The target is the inhibitor of cysteine peptidase from Trypanosomatidae.

Target sequence: MQPKMTAPLTMKDNNKCLSVRVGSTLEIHLEGNPTTGYTWTRVGFVGKEMLSDEHLEVTSKYTPKPVSGSMVGAGGSYTVFVKPLRKGQHAVQLVYARPFEGPKPDNERYTLHLNVE

Starting nanobody (VHH), numbered sequentially along the chain: DVQLVESGGGLVQAGGSLRLSCAASGFTFIDLASYWGRQAPGKGREWVSDIYSNGGSAYYASSVKGRFTISRDNAKNTLYLQMNNLKPEDTALYYCVKLVQIRNRLKFVWGQGTQVTVSS

Computed backbone of the complex, before any changes:
Amino acid sequence: MQPKMTAPLTMKDNNKCLSVRVGSTLEIHLEGNPTTGYTWTRVGFVGKEMLSDEHLEVTSKYTPKPVSGSMVGAGGSYTVFVKPLRKGQHAVQLVYARPFEGPKPDNERYTLHLNVE
Amino acid sequence: DVQLVESGGGLVQAGGSLRLSCAASGFTFIDLASYWGRQAPGKGREWVSDIYSNGGSAYYASSVKGRFTISRDNAKNTLYLQMNNLKPEDTALYYCVKLVQIRNRLKFVWGQGTQVTVSS
Repeated sequence: MQPKMTAPLTMKDNNKCLSVRVGSTLEIHLEGNPTTGYTWTRVGFVGKEMLSDEHLEVTSKYTPKPVSGSMVGAGGSYTVFVKPLRKGQHAVQLVYARPFEGPKPDNERYTLHLNVE
Repeated sequence: DVQLVESGGGLVQAGGSLRLSCAASGFTFIDLASYWGRQAPGKGREWVSDIYSNGGSAYYASSVKGRFTISRDNAKNTLYLQMNNLKPEDTALYYCVKLVQIRNRLKFVWGQGTQVTVSS
């Protein structure tokens, strides 16, 4: 039905501006390794259980890379799902950070600018 | 849901040792990473150690490396922190955190913590 808008976004889409409809779901695929204590989360939500607010519903999952003969340490892919809940201009701001630290200037970041219709 | 309960804290003299435990209970989940954190009076939260869920690599903050050892017992679903050669600056509320996946959603689950007090 809308195959053009279902392609996952990646780091090469960092800082893009996108037009999307209320209720559509964006998928963002980012690399990472939780065994270092870092995860992709929203700026302002580091260390919190919930990543959603009144403007954006945000959830995520992690898929480890398969490794032959080892079950540990290889890293993998984070998928962040973003669903805009209200019309207007909103930013999706993600940071690769540890749950015990506030965001630091040298943390990796990812931003999308949404025009939500 | 998943709940975490820490135990093993207490008062100990400098140079002493304690072993903290973190028992996880609740519904089945994919256990991705486990962490020990601490919070000293008047300070922010500090990462102490983490371990990948399948007994893989363990990592430590520089302030505790060589003195603290994280481990887990998969059969008991319990995370441990062995703390040796304790110093007064190790005084803090120690808590475990798990990064889990339930129904394809990542979630941090936090324990309430156990107090460790190291006297000089």

Every structure and binding outcome below is computed rather than measured.

The first candidate is Y35H in the binder's CDR1, where the tyrosine rests against target G37, P99 and F100. The predicted grip on the target neither tightens nor loosens appreciably. Histidine reaches only F100, so a smaller ring seems sufficient in this background. The starting design remains the running best.

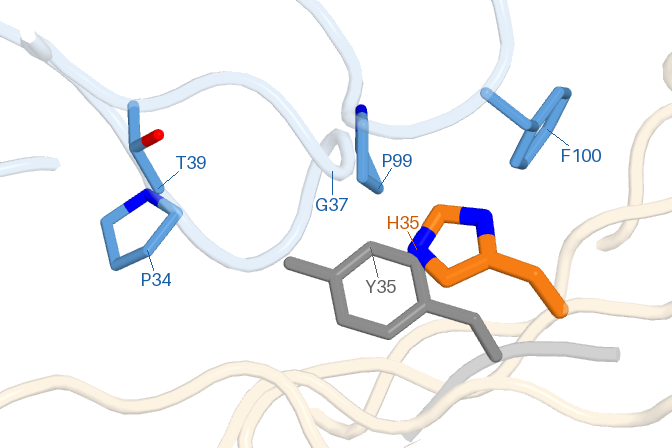
Y35H near target G37, P99 and F100, with the old side chain gray, the new one orange and target residues blue. Only one of the repeated predictions is pictured each time, with dashes for its possible hydrogen bonds; some don't hold up in repeat predictions, and the text doesn't count them.

Y52F removes the hydroxyl from a CDR2 tyrosine that touches target T35. Benchmarked against the running best, the variant ranks about equally for predicted binding. Phenylalanine meets target P34 as well as T35, and the hydroxyl apparently contributes little. The mutation is not kept.

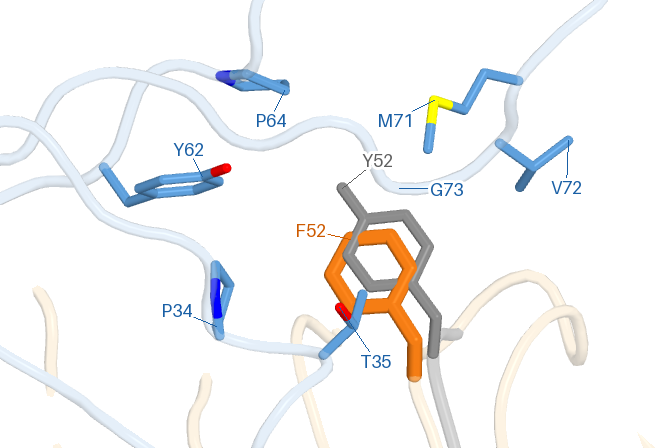
Y52F beside target P34 and T35.

Y52S swaps that same tyrosine, next to target T35, for a small polar residue. With it applied, binding is predicted to be greatly enhanced, and this becomes the running best. Serine still touches T35, and binder Y59 now settles against target T36. Removing the ring probably lets CDR2 sit more snugly against this short target helix.

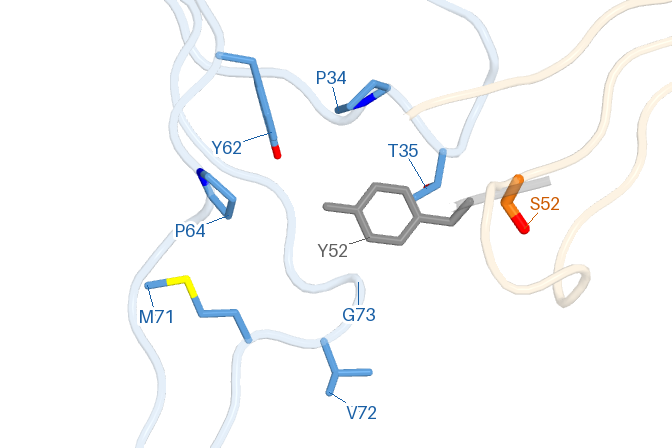
Y52S with target P34, T35 and M71 to G73.

F108N replaces a CDR3 phenylalanine that lies against target T39, G47 and P99. According to the structural model, it decreases binding. Asparagine keeps only the P99 contact, and a polar amide is probably a poor partner for the nonpolar proline ring.

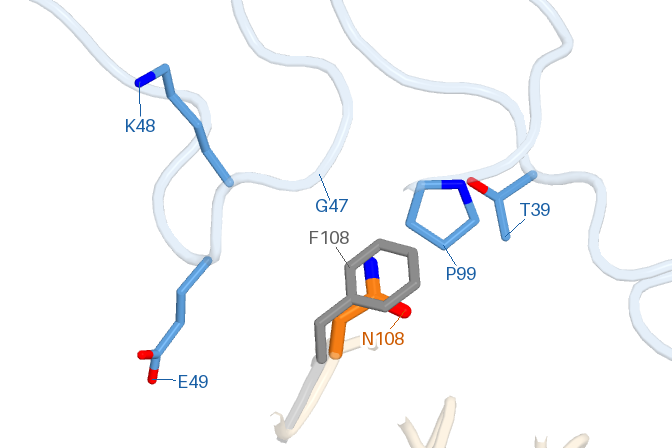
F108N among target T39, G47 and P99.

Next come Y59Q and L106W together. In CDR2, Y59 touches target T36 and R98. In CDR3, L106 forms a backbone-to-backbone hydrogen bond with target S60 and nestles among S60, K61, Y62 and Y78. In simulations of the complex, the variant binds far less favorably than the running best. It cannot be placed reliably on the target, so its contacts are unknown. Tryptophan may be too bulky for the leucine's site, but this pair alone cannot separate the two mutations.

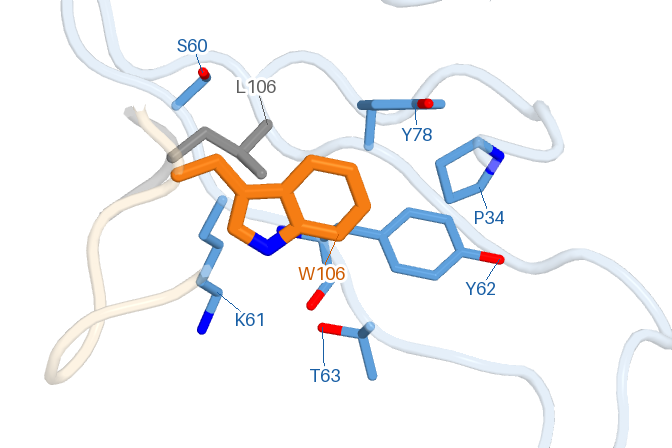
L106W laid onto the earlier design's pose, near target S60, K61, Y62 and Y78.

Another pairing is Y35V with L106Q. In the running best, Y35 hydrogen-bonds to the backbone of target G37 and touches G37, P99 and F100, while L106 lies along the target strand from S60 to Y62. The predicted grip loosens sharply, and no trustworthy binding arrangement emerges. Losing the ring at one site, adding polarity at the other, or both could be responsible.

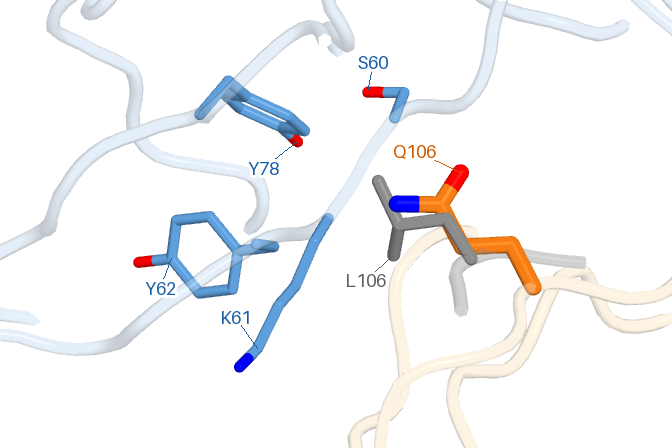
L106Q with target S60, K61, Y62 and Y78.

Y35R, on its own, puts a flexible, charged side chain where the tyrosine meets target G37, P99 and F100. Against the running best, it ranks far lower for predicted binding. Arginine retains only F100, and contacts also disappear between binder Y59 and target T36, and between binder L106 and target S60. Histidine was tolerated with F100 alone, albeit before Y52S, so arginine's length or charge may be disturbing the wider fit.

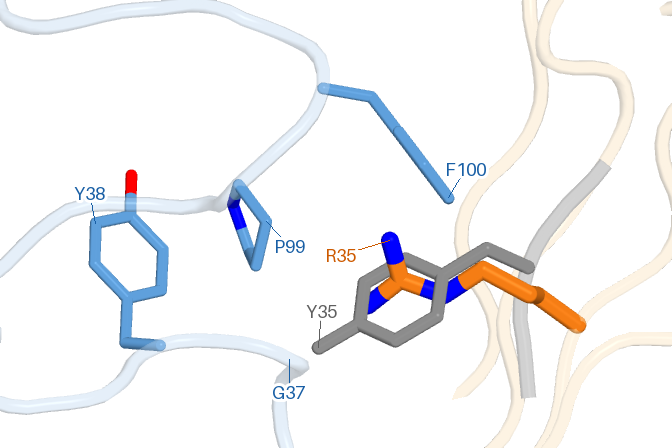
Y35R beside target G37, Y38, P99 and F100.

L32Y and Y35N both alter CDR1, where L32 leans on target P34 and Y62, and Y35 spans target G37, P99 and F100. With both applied, binding is expected to be much reduced. Y32 keeps the leucine's partners, whereas N35 touches only F100, and the same contacts with target T36 and S60 vanish as with Y35R. That resemblance suggests position 35, though L32Y may contribute.

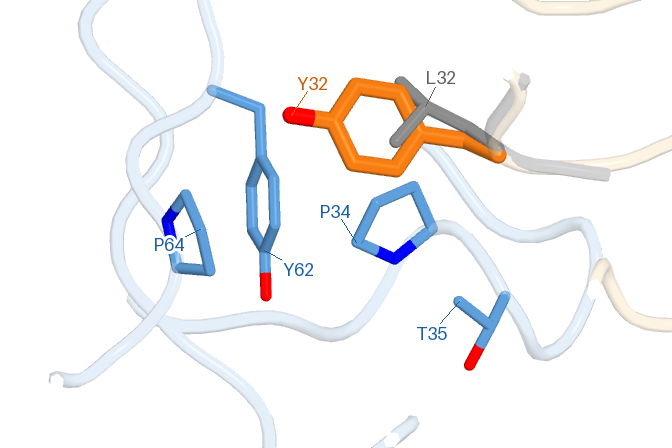
L32Y next to target P34 and Y62.

S52K lengthens the CDR2 residue facing target T35 and adds a positive charge. The structural model says this decreases binding. Lysine still touches T35, but binder Y59 loses target T36, the contact that arrived with serine. This fits the idea that a large residue at 52 holds CDR2 away from the helix.

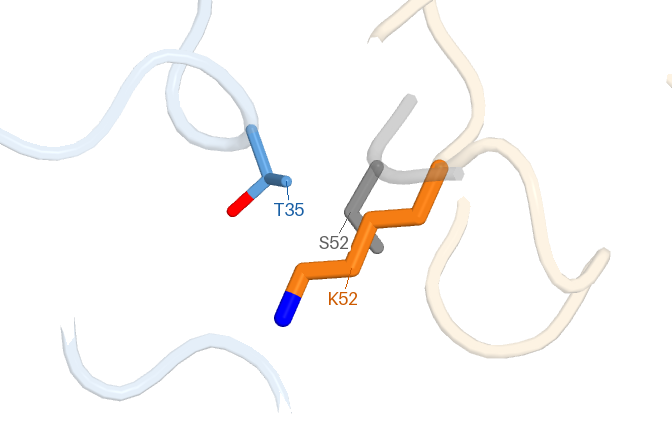
S52K facing target T35.

Y59Q now appears alone, replacing the tyrosine that touches target T36 and R98. In simulations, the variant binds about as favorably as the running best, and it is not kept. Glutamine retains T36 but not R98, so the ring looks dispensable. This also makes L106W the likelier cause of the earlier pair's large loss.

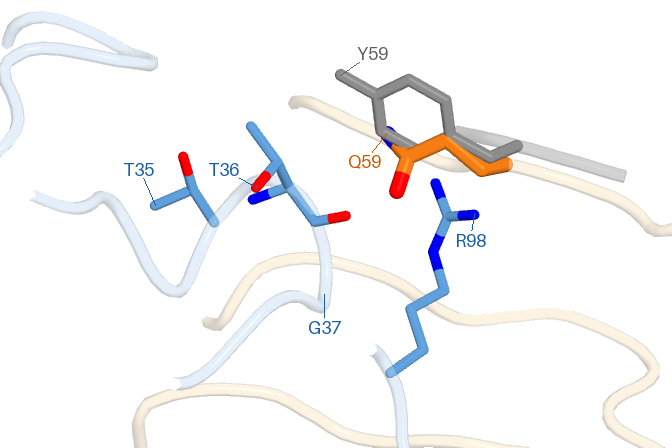
Y59Q near target T36 and R98.

F108V puts a small, branched hydrophobic residue where phenylalanine meets target T39, G47 and P99. The predicted grip tightens, and F108V joins Y52S in the running best. Valine touches only P99, and binder W110 loses its hydrogen bond to the backbone of target G47, so the contacts do not explain the gain. Since asparagine fared worse with the same lone partner, the position may prefer something both compact and nonpolar.

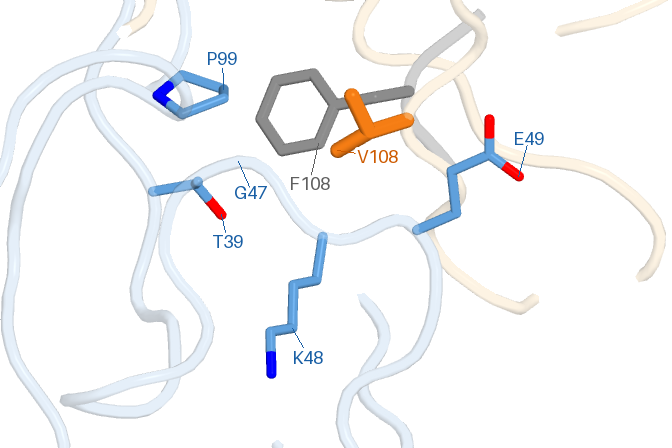
F108V with target T39, G47 and P99.

D50T and N54P change two CDR2 residues: D50 forms a salt bridge with target R98, and N54 touches target V72. Benchmarked against the running best, the variant ranks lower for predicted binding. Threonine only grazes target T35 to G37 and R98, and proline finds no consistent partner. Binder R105 gains contact with target T59 and binder W110 recovers its hydrogen bond, but these apparently cannot offset the CDR2 losses. Either mutation could be at fault.

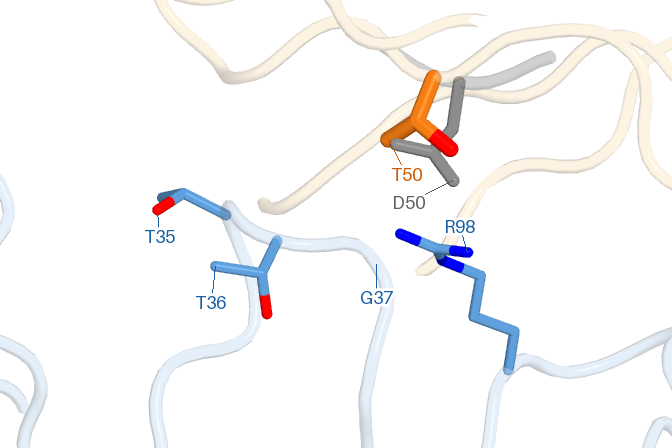
D50T near target T35, T36, G37 and R98.

S52R and Y59F replace the binder residues touching target T35 and T36, respectively. With the pair applied, predicted binding is greatly reduced. Arginine hydrogen-bonds to T35 and F59 shifts onto T35, while binder W47 and R105 lose target E101 and F81, respectively. The R105 and W110 gains of the previous candidate recur. Bulk at 52 is a plausible cause despite the new hydrogen bond, although Y59F is not tested separately.

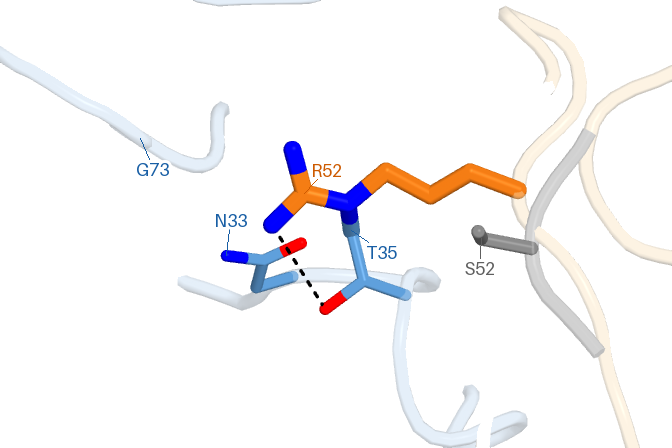
S52R with target N33, T35 and G73.

L106G removes the CDR3 side chain lying among target S60, K61, Y62 and Y78. In simulations, the variant binds far less favorably than the running best and has no dependable placement. Glycine could in principle still make the backbone hydrogen bond to S60, so the leucine probably matters by filling this site and keeping the loop less flexible.

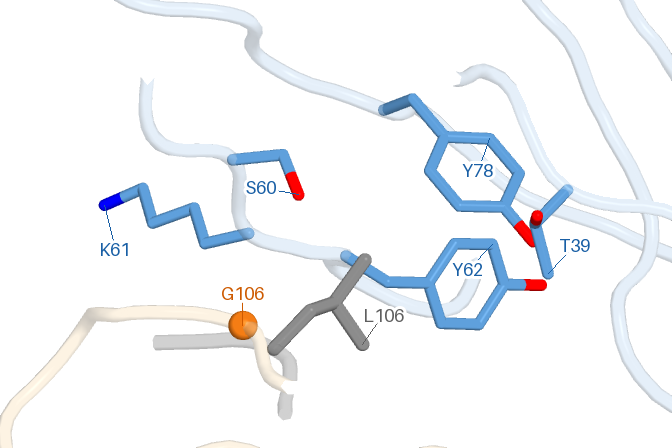
L106G beside target S60, K61, Y62 and Y78.

S52Y restores the original tyrosine in place of the serine touching target T35, now with V108 present. The modelled grip loosens greatly. Tyrosine touches target P34 instead, binder D50 loses its salt bridge to target R98, and binder W47 loses target E101. Binder R105 and W110 again gain their contacts with target T59 and G47. A ring at 52 seems to displace its neighbors in this background too.

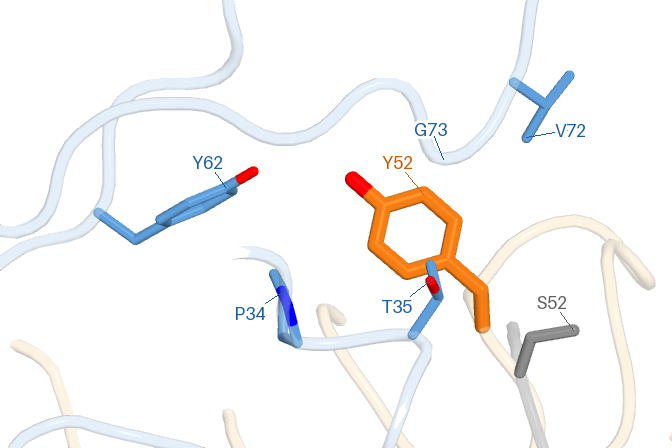
S52Y near target P34, T35 and V72.

D50N and N104D remove a negative charge from CDR2 and add one to CDR3. Beforehand, D50 pairs with target R98, while N104 only brushes target S60 and K61. Compared with the running best, the variant ranks higher for predicted binding, and both mutations are kept. N50 hydrogen-bonds to R98 and to the backbone of target T36, and D104 forms a salt bridge with K61. Binder W110 regains its bond to target G47, while binder Y35 loses target F100. An amide can donate as well as accept hydrogen bonds, and aspartate complements lysine, so either change or both may help.

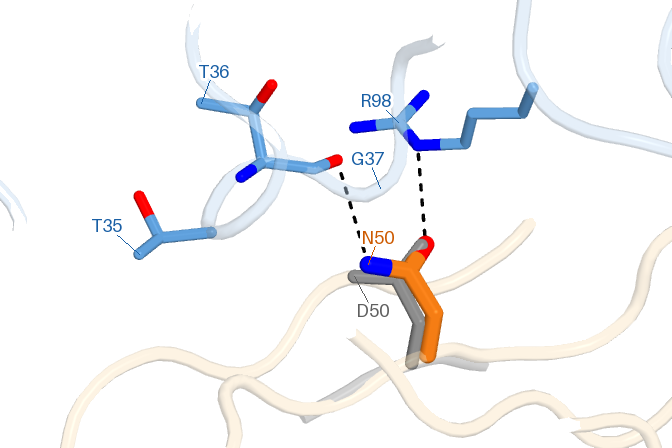
D50N with target T35, T36, G37 and R98.

Q101F and V108R both sit in CDR3. Q101 touches target K61 and hydrogen-bonds to the backbone of Y62, while V108 by now only skims target G47, K48 and E49. According to the structural model, the pair strongly decreases binding. F101 rests on target Y62 and P64, R108 hydrogen-bonds to target T39 and, through its backbone, to E49, and new contacts form around target P34 and T35. However, the Y62 hydrogen bond is gone, and binder L106 loses its backbone bond to S60 and its packing against S60 and K61. The pair probably pulls CDR3 off the target strand, though neither mutation can be singled out.

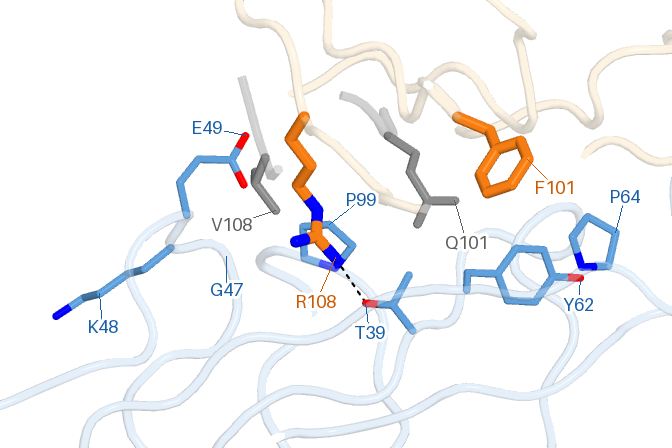
V108R and Q101F with target T39, E49, Y62 and P64.

The best design overall carries D50N, Y52S, N104D and F108V. It is predicted to bind far better than the starting nanobody, with a confidently modelled interface.

Final sequence: DVQLVESGGGLVQAGGSLRLSCAASGFTFIDLASYWGRQAPGKGREWVSNISSNGGSAYYASSVKGRFTISRDNAKNTLYLQMNNLKPEDTALYYCVKLVQIRDRLKVVWGQGTQVTVSS

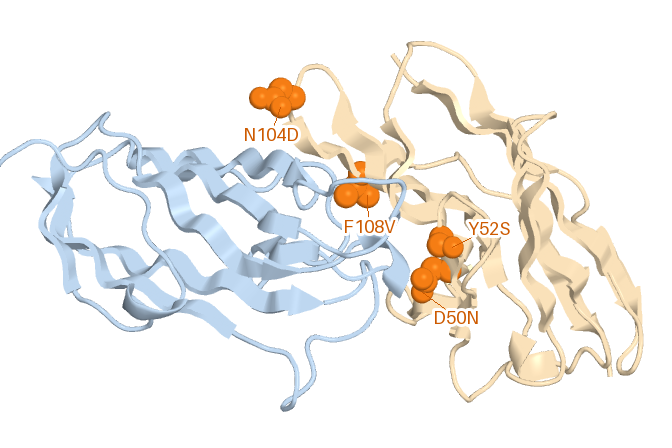
The whole final complex, with the target pale blue, the binder pale orange and side chains that differ from the start as orange spheres.

The predictions favor a binder that holds the target's T59 to Y62 strand with CDR3. Binder L106 supplies both a backbone hydrogen bond and hydrophobic packing, Q101 bonds to the backbone of target Y62, and R105 engages target T59 and F81. An acidic residue at binder 104 complements target K61, though its benefit is seen only together with D50N.

At the target's P34 to T36 helix, they favor a small residue at binder 52, where serine gives the largest gain. Binder 50 suits a polar group that can engage target R98, and binder 59 accepts tyrosine or glutamine. Binder Y35 links target G37 and P99, while binder W47, V97 and W110 surround target F100. At binder 108, compact, nonpolar valine is preferred over phenylalanine or asparagine.

The predictions argue against long or aromatic residues at binder 52, arginine at 35, and replacing L106, since every candidate that does so loses a reliable binding arrangement. They also disfavor gaining new contacts at the expense of the backbone pairing between CDR3 and target S60.